# Mutational analysis of a minibinder against protein-disulfide isomerase

The target is a protein-disulfide isomerase from Alphaproteobacteria.

Target sequence: MNDLTRRRLMGLALSTALVSAMGLPAFAEGEDAALPEVPELVLGSPDAKVELKEYASYTCPHCANFHSEVFKQLKADYIDTGKVRFVFREVYFDRYGLWAAILARCGGEMRYFGLNGILFDKQKDWAASDDPAVVIANLKTIGKAAGLADAQMEACFADQKFAEALVANFQKTMEADGVDSTPTLFINGTKHSNMSYSDLKALLDAELAK

Starting binder sequence: QFSAALRVLIFYLLADDKEEFKRKFEEILEKSPESEREKLRKIYEALRELFDKPVLTDEDRKRFFEAARAVSQ

Modelled complex:
Amino acid sequence: MNDLTRRRLMGLALSTALVSAMGLPAFAEGEDAALPEVPELVLGSPDAKVELKEYASYTCPHCANFHSEVFKQLKADYIDTGKVRFVFREVYFDRYGLWAAILARCGGEMRYFGLNGILFDKQKDWAASDDPAVVIANLKTIGKAAGLADAQMEACFADQKFAEALVANFQKTMEADGVDSTPTLFINGTKHSNMSYSDLKALLDAELAK
Amino acid sequence: QFSAALRVLIFYLLADDKEEFKRKFEEILEKSPESEREKLRKIYEALRELFDKPVLTDEDRKRFFEAARAVSQ
Repeated sequence: MNDLTRRRLMGLALSTALVSAMGLPAFAEGEDAALPEVPELVLGSPDAKVELKEYASYTCPHCANFHSEVFKQLKADYIDTGKVRFVFREVYFDRYGLWAAILARCGGEMRYFGLNGILFDKQKDWAASDDPAVVIANLKTIGKAAGLADAQMEACFADQKFAEALVANFQKTMEADGVDSTPTLFINGTKHSNMSYSDLKALLDAELAK
Repeated sequence: QFSAALRVLIFYLLADDKEEFKRKFEEILEKSPESEREKLRKIYEALRELFDKPVLTDEDRKRFFEAARAVSQ
């Protein structure tokens, strides 16, 4: 009973001539539903009173500067202490930024923020070529130093469906949050431009005092 | 509508696929109302300018966001 009903429903829902004839936007919507899920990129306690969300690109020099001058102190003083939950949102301006994100995600949740930090710290090293083959080799060298196997990295870079899901997720979140520069910060949903650690600390302390 | 167009164009820009980028844009344009076509062309041209730039400047990143903002308006 359920097998026959499911077989007919699946045939009507997936491949009916009516759905196919109605147009590509409906199949584009269905293609989005067929894409793999994109894991959230989160540090810190889920019970933290304050959420800080950062939109950043691995190829943006201002984002690398924020990482070196702000994020390391932020992590020590607010994230690791349970005061702030940190959300990282990837921005893809170019293929190198997308490739860096694929590498950072390749080792799973446990390795993401370690690779995230290395990618920003070494931005001028791995991204400093007009030759795409050189950039891929540089990224693989970083991944190998972080404990990723060559075959593992090759599989991650070949996963076109996941790359499609990353781009779809980026476009959706960028539009929903109205992102117009990098880095962009959201403190409990309030949008801010790039800032110093002292200014960020003042804003976070004010939110924590509420 | 414009959000779906932007997503498709961004994907093929990042895939470095000029032929598919153009072909998908032409499909989007043909299916779009005439009143929307000028805005779609502006989005297309802004993103197309980024194709052969492996390293983007601050002005290029600003152009990217301006194209994306045009979708929201």

All structures and binding outcomes are computed predictions about the interface, and none has been tested by experiment.

(1) The first design adds p.Asp16His and p.Glu27His to the starting binder and is predicted to bind far better. In a binder loop, Asp16 lies against target Arg95 and forms a salt bridge with it; His16 keeps the packing without the charge pair. Binder position 27, in helix 2, has no stable contact with the target before or after. The contacts do not explain the gain, and neither mutation can be credited alone. This design becomes the template, the running best on which further mutations are made.

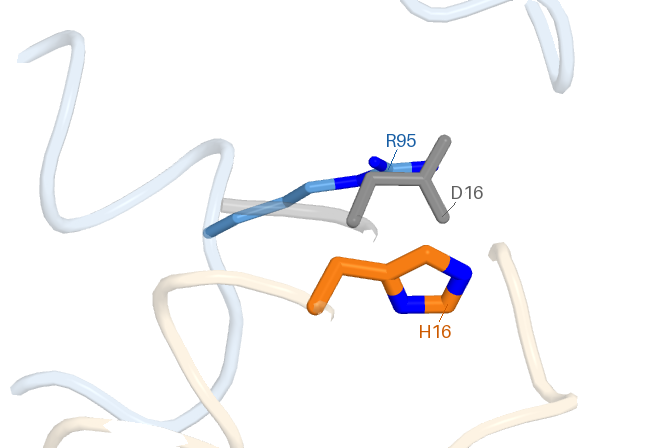
Close-up of p.Asp16His beside target Arg95, with the old side chain in gray, the new one in orange and the target residue in blue. In every panel, a dashed line is a polar contact in that particular model; the description keeps to bonds found in a majority of the models.

(2) On its own, p.Phe11Tyr is predicted to weaken binding. Phe11, in binder helix 1, rests on target Glu164 and Val167, and the tyrosine keeps both while also reaching Ala163. However, the binder shifts, and its Ser3 loses a hydrogen bond to target Glu175. Accommodating the added hydroxyl may therefore carry a cost elsewhere on the helix. The template is unchanged.

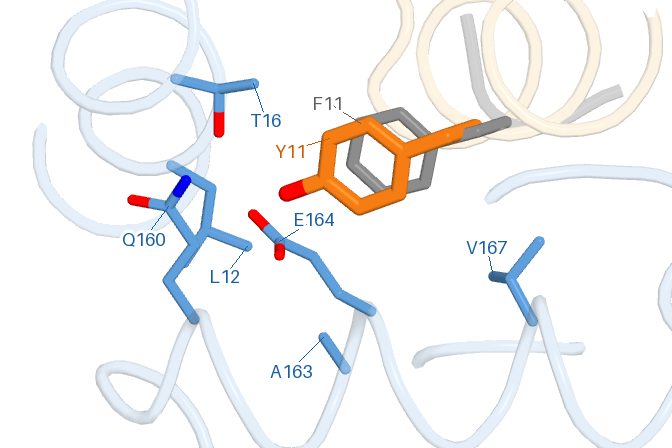
The p.Phe11Tyr site, with target residues including Gln160, Ala163, Glu164 and Val167.

(3) A design combining p.Tyr12Gln and p.Arg61Trp is predicted to bind far worse. In the template, Tyr12 of helix 1 makes no lasting target contact, whereas Arg61 of helix 4 lies against target Cys60 and Phe93. The variant cannot be placed reliably on the target, so its contacts are unknown. A rigid indole may not fit where the flexible arginine does, although losing Tyr12 could also disturb the binder's own fold. Neither mutation is kept.

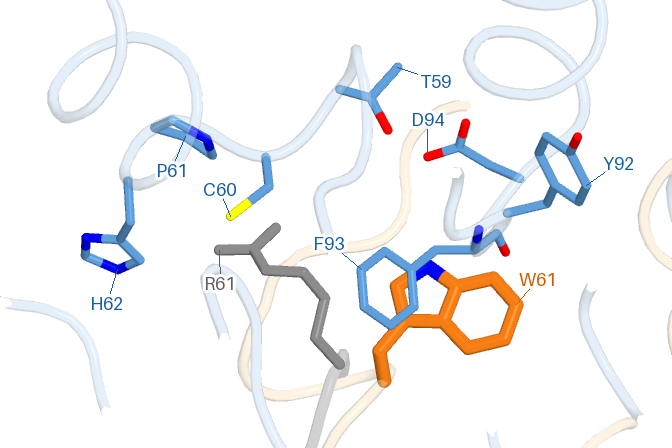
The p.Arg61Trp mutation laid onto the template's pose, with target residues including Cys60, Pro61, His62 and Phe93.

(4) Together, p.Phe11Tyr, p.Phe65Met and p.Ser72Arg are predicted to weaken binding greatly. Phe65, in binder helix 4, touches target Phe93, Met174 and the loop from Val179 to Thr182; methionine no longer reaches Ser181 or Thr182. Binder Tyr11 again adds target Ala163, and loop residue Arg72 lacks the serine's marginal contact with target Glu175. The binder moves, separating its Leu14 from target Leu98 and its Ala68 from target Met174. Loss of the broad ring at position 65 is a plausible cause, but it is not isolated. The template stands.

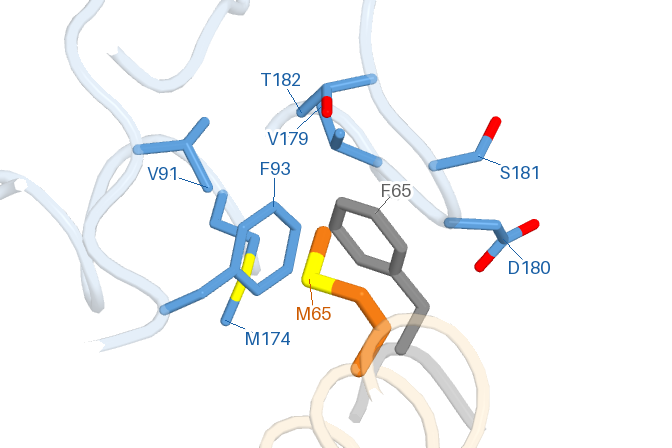
The p.Phe65Met mutation among target Val91, Phe93, Met174 and Val179 to Thr182.

(5) With p.Ser3Tyr, p.Phe11Tyr and p.Pro54Lys, the design is predicted to bind better. Binder loop residue Pro54 only touches target Asp130, whereas the positively charged Lys54 also forms a salt bridge with it. In helix 1, Tyr3 gives up the serine's hydrogen bond to target Glu175, and Tyr11 adds target Ala163. As the pose adjusts, binder Arg7 leaves target Asp32 and Ala168 and bonds with Gln171 and Glu175; binder Ile10 gains target Gln171, and binder Leu14 loses target Leu98. Since p.Phe11Tyr alone is unfavorable, the benefit probably depends on its partners, perhaps through the Lys54 salt bridge. All three mutations enter the template.

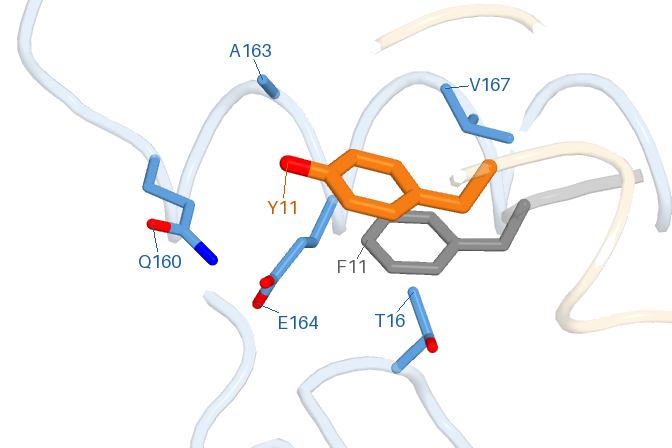
The p.Phe11Tyr mutation with target Thr16, Gln160, Ala163, Glu164 and Val167.

(6) The single mutation p.Leu13Tyr is predicted to strengthen binding. Leu13, in binder helix 1, does not engage the target consistently, but tyrosine packs against target Phe93 and hydrogen-bonds to its backbone. A longer aromatic side chain with a polar tip appears well suited to a loop offering both a ring and a backbone partner. The binder also resettles: its Tyr3 now engages target Gln171 and Lys172, while its Arg7 and Ile10 lose the contacts gained in design 5. Tyr13 is carried forward.

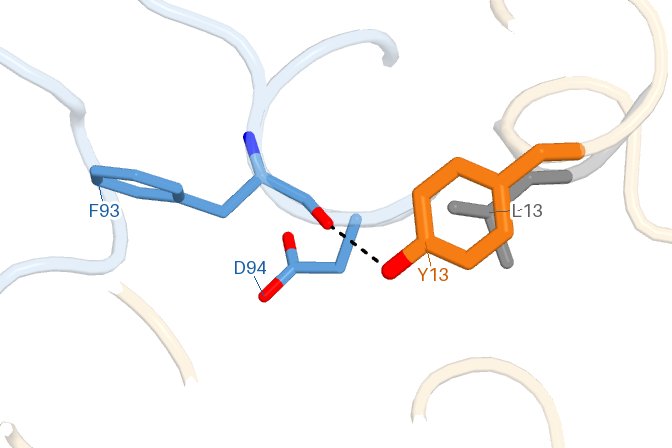
The p.Leu13Tyr mutation beside target Phe93 and Asp94.

(7) The combination of p.Arg61Phe, p.Phe65Ser and p.Ala68Asp is predicted to weaken binding severely. All three sit in binder helix 4, where the template's Arg61 meets target Cys60 and Phe93, its Phe65 fills the site around target Val91, Phe93 and Met174, and its Ala68 grazes target Met174 and Glu175. No dependable bound arrangement emerges for the variant. Serine removes much nonpolar surface and aspartate could repel target Glu175, but the effects cannot be separated. The design is set aside.

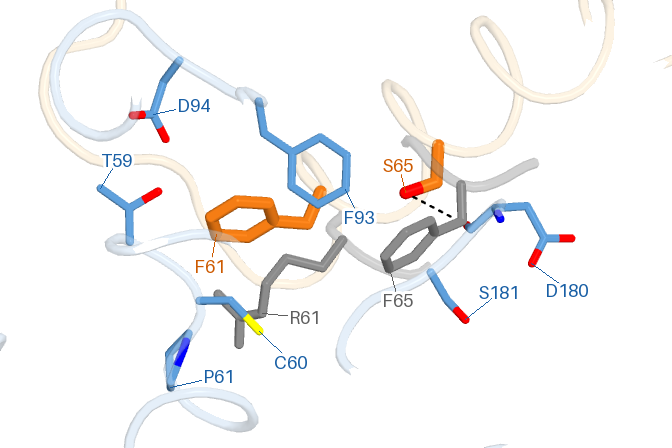
The p.Phe65Ser and p.Arg61Phe mutations, with target residues including Cys60, Phe93, Asp180 and Ser181.

(8) Carrying p.Phe65Met and p.Ser72Arg, the next design is predicted to bind much worse. Binder Met65 keeps most of the phenylalanine's neighbors, losing target Thr182 and gaining Phe170, and binder Arg72 forms a salt bridge with target Glu175. A change in pose gives binder Ile10, Phe64 and Arg69 new contacts but pulls Tyr3 away from target Gln171 and Lys172. As in design 4, a flexible methionine seems a poor substitute for the flat ring, even though it is hydrophobic. The template is retained.

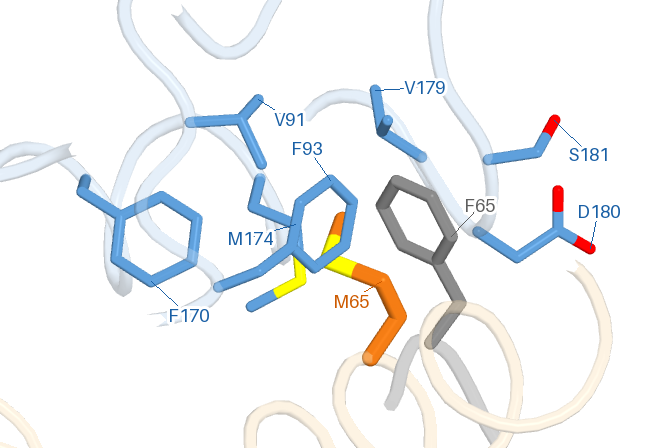
The p.Phe65Met mutation with target Val91, Phe93, Phe170, Met174 and Val179 to Ser181.

(9) Pairing p.Phe2Leu with p.Arg61Lys is predicted to weaken binding sharply. Position 2, in binder helix 1, has no persistent target contact in either form. Binder Lys61 preserves the charge and still touches target Phe93, but it misses Cys60. The binder shifts, and its Tyr3 again releases target Gln171 and Lys172 as its Ile10, Leu14 and Phe64 pick up contacts. This suggests that arginine's length and flat guanidinium group matter beyond charge, although an effect of Leu2 is not excluded. Both mutations are dropped.

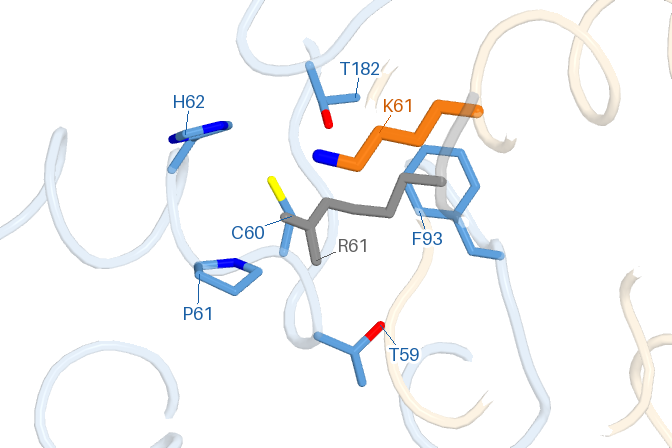
The p.Arg61Lys mutation with target Thr59 to His62, Phe93 and Thr182.

(10) The design bearing p.Tyr3Phe and p.Tyr13Trp is predicted to bind far worse. Binder Phe3 still lies against target Gln171 and Glu175 and keeps its main-chain hydrogen bond, but it has no hydroxyl to bond to the backbone of Gln171 and Lys172. Binder Trp13 likewise stays on target Phe93 without bonding to its backbone. Elsewhere, binder His16 loses a hydrogen bond to target Arg95, and binder Arg69 loses packing against target Asp180. Aromatic contact alone appears insufficient at one or both mutated positions, and the template keeps its tyrosines.

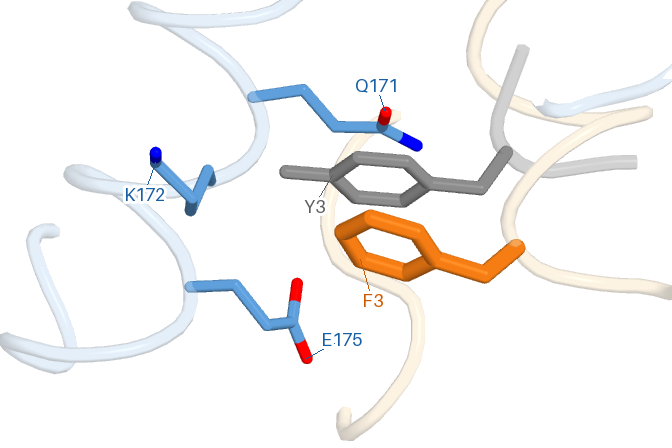
The p.Tyr3Phe mutation beside target Gln171, Lys172 and Glu175.

(11) Introducing p.Ala70Lys and p.Val71Lys is predicted to leave binding about the same. In the binder's terminal loop, position 70 hydrogen-bonds to target Glu175 through its main chain with either residue. Lys71 replaces the valine's glancing contact with a similar bond, while binder Arg69 stops packing against target Asp180. Neither lysine forms a salt bridge, which may be why the added charge brings no benefit. The mutations are not adopted.

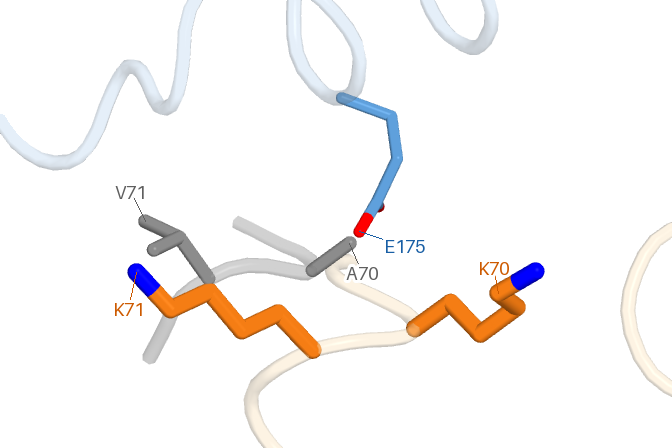
The p.Ala70Lys and p.Val71Lys mutations near target Glu175.

(12) With p.Phe65Arg alone, the design is predicted to bind far worse. Binder Arg65 hydrogen-bonds to the backbone of target Met174 and Val179, but it packs only against Met174 and Asp180, abandoning Val91, Phe93, Ser181 and Thr182. The binder moves, its Ile10 meeting target Gln171 as its Tyr3 leaves target Gln171 and Lys172. New polar bonds apparently cannot replace a ring seated in this partly hydrophobic site. Phe65 stays in the template.

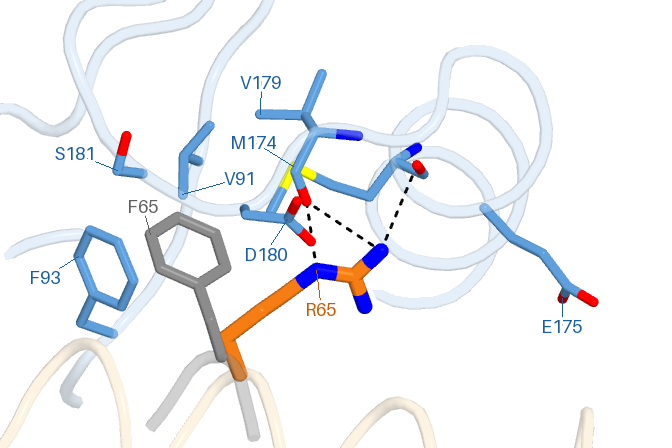
The p.Phe65Arg mutation, with target residues including Val91, Phe93, Met174, Val179 and Asp180.

(13) A design with p.Ile10Leu, p.Glu20Met and p.Ser72Arg is predicted to bind about as well as the template. In binder helix 1, Leu10 exchanges target Val167 for Gln171, and position 20 in helix 2 remains without a regular partner. Binder Arg72 forms a salt bridge with target Glu175, and binder Ala68 gains target Met174, but the hydrogen bonds from binder His16 and Ala70 disappear. Gains and losses may cancel. The tolerance of Arg72 here also points toward Met65 as the main liability in designs 4 and 8. The template does not change.

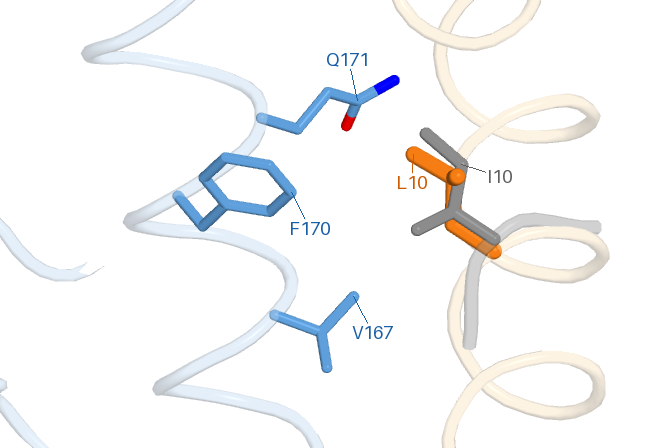
The p.Ile10Leu mutation with target Val167, Phe170 and Gln171.

(14) Little change in binding is predicted for p.Tyr3Trp with p.Leu56Phe. Binder Trp3 keeps the main-chain bond to target Gln171 and lies against Gln171 and Lys172, but lacks the tyrosine's bonds to the target backbone. Binder loop residue 56 touches target Phe93 as either leucine or phenylalanine. The hydroxyl at position 3 thus seems dispensable in this setting, hinting that design 10 suffers more from the change at position 13. Neither mutation is carried forward.

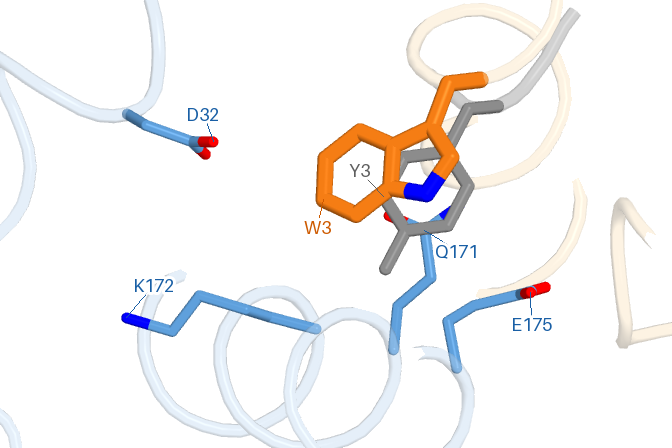
The p.Tyr3Trp mutation with target Asp32, Gln171, Lys172 and Glu175.

(15) Combined, p.Tyr3Pro, p.Lys54Phe and p.Arg61Leu are predicted to weaken binding greatly. Binder Pro3 retains none of the tyrosine's contacts. Phe54 spreads over target Ala128, Ser129 and Asp130 but cannot form the salt bridge, and the shorter Leu61 touches target Phe93 without reaching Cys60. In the altered pose, binder Ile10 gains a contact while Arg69 and Ala70 lose some. Any of the three mutations could contribute, and all are discarded.

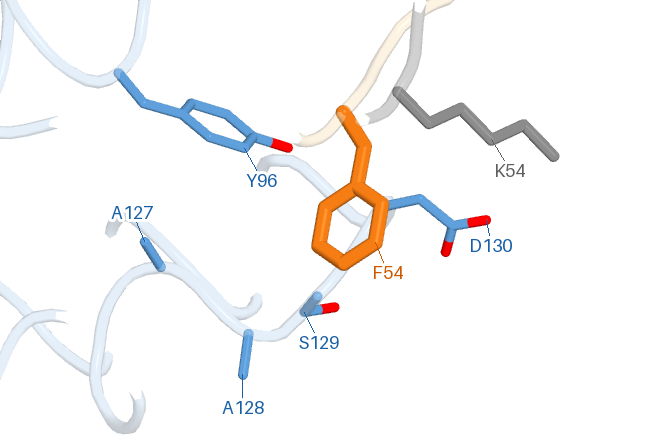
The p.Lys54Phe mutation with target Tyr96 and Ala127 to Asp130.

(16) The design with p.Arg69Gly and p.Ser72Arg is predicted to bind worse. Binder loop residue Arg69 lies along target Met174, Gly178 and Asp180 and forms a salt bridge with Asp180; glycine, with no side chain, loses all of this. Binder Arg72 and Val71 touch target Glu175, and as the binder shifts, its Ile10 gains target Gln171 while its Tyr3 loses target Gln171 and Lys172. The new contacts probably fail to make up for Arg69, and the template is kept.

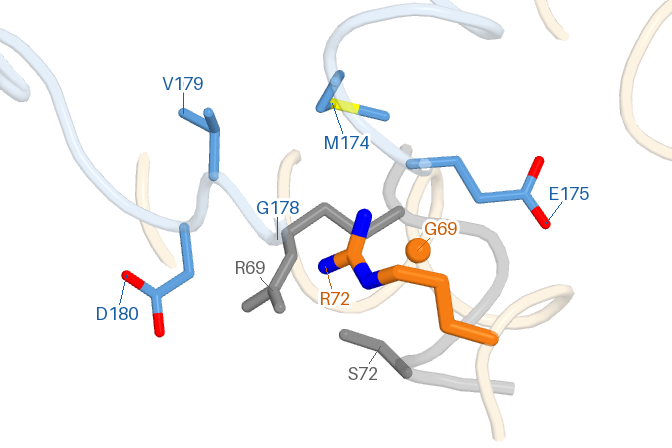
The p.Arg69Gly and p.Ser72Arg mutations with target Met174, Glu175 and Gly178 to Asp180.

The best design overall is design 6, which carries p.Ser3Tyr, p.Phe11Tyr, p.Leu13Tyr, p.Asp16His, p.Glu27His and p.Pro54Lys. Its interface is modelled with confidence, and it is predicted to bind far better than the starting binder.

Final binder sequence: QFYAALRVLIYYYLAHDKEEFKRKFEHILEKSPESEREKLRKIYEALRELFDKKVLTDEDRKRFFEAARAVSQ

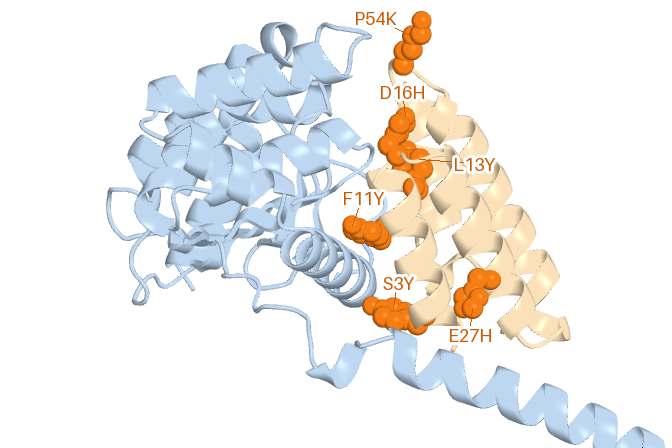
The final complex, with the target in pale blue, the binder in pale orange and the side chains that differ from the start as orange spheres.

The predictions favor a binder that surrounds target Phe93, here with Tyr13, Leu56, Arg61, Phe64 and Phe65, and lays helix 1 along the target helix bearing Val167 and Gln171. The clearest preferences, each supported by a single mutation, are phenylalanine at binder position 65 and a tyrosine at 13 that bonds to the target backbone. Combined mutations suggest arginine at binder position 61, tyrosine or tryptophan at 3, and positive side chains at 54 and 69 opposite target Asp130 and Asp180. Binder His16, beside target Arg95, is supported only together with His27.

Binder positions 10, 56, 70 and 71 appear to tolerate the replacements tried. The predictions disfavor flexible, small or charged residues at position 65, designs that replace Arg61 even with lysine, and designs that remove both the Tyr3 and Tyr13 hydroxyls. They also give little reward for extra positive charge near target Glu175.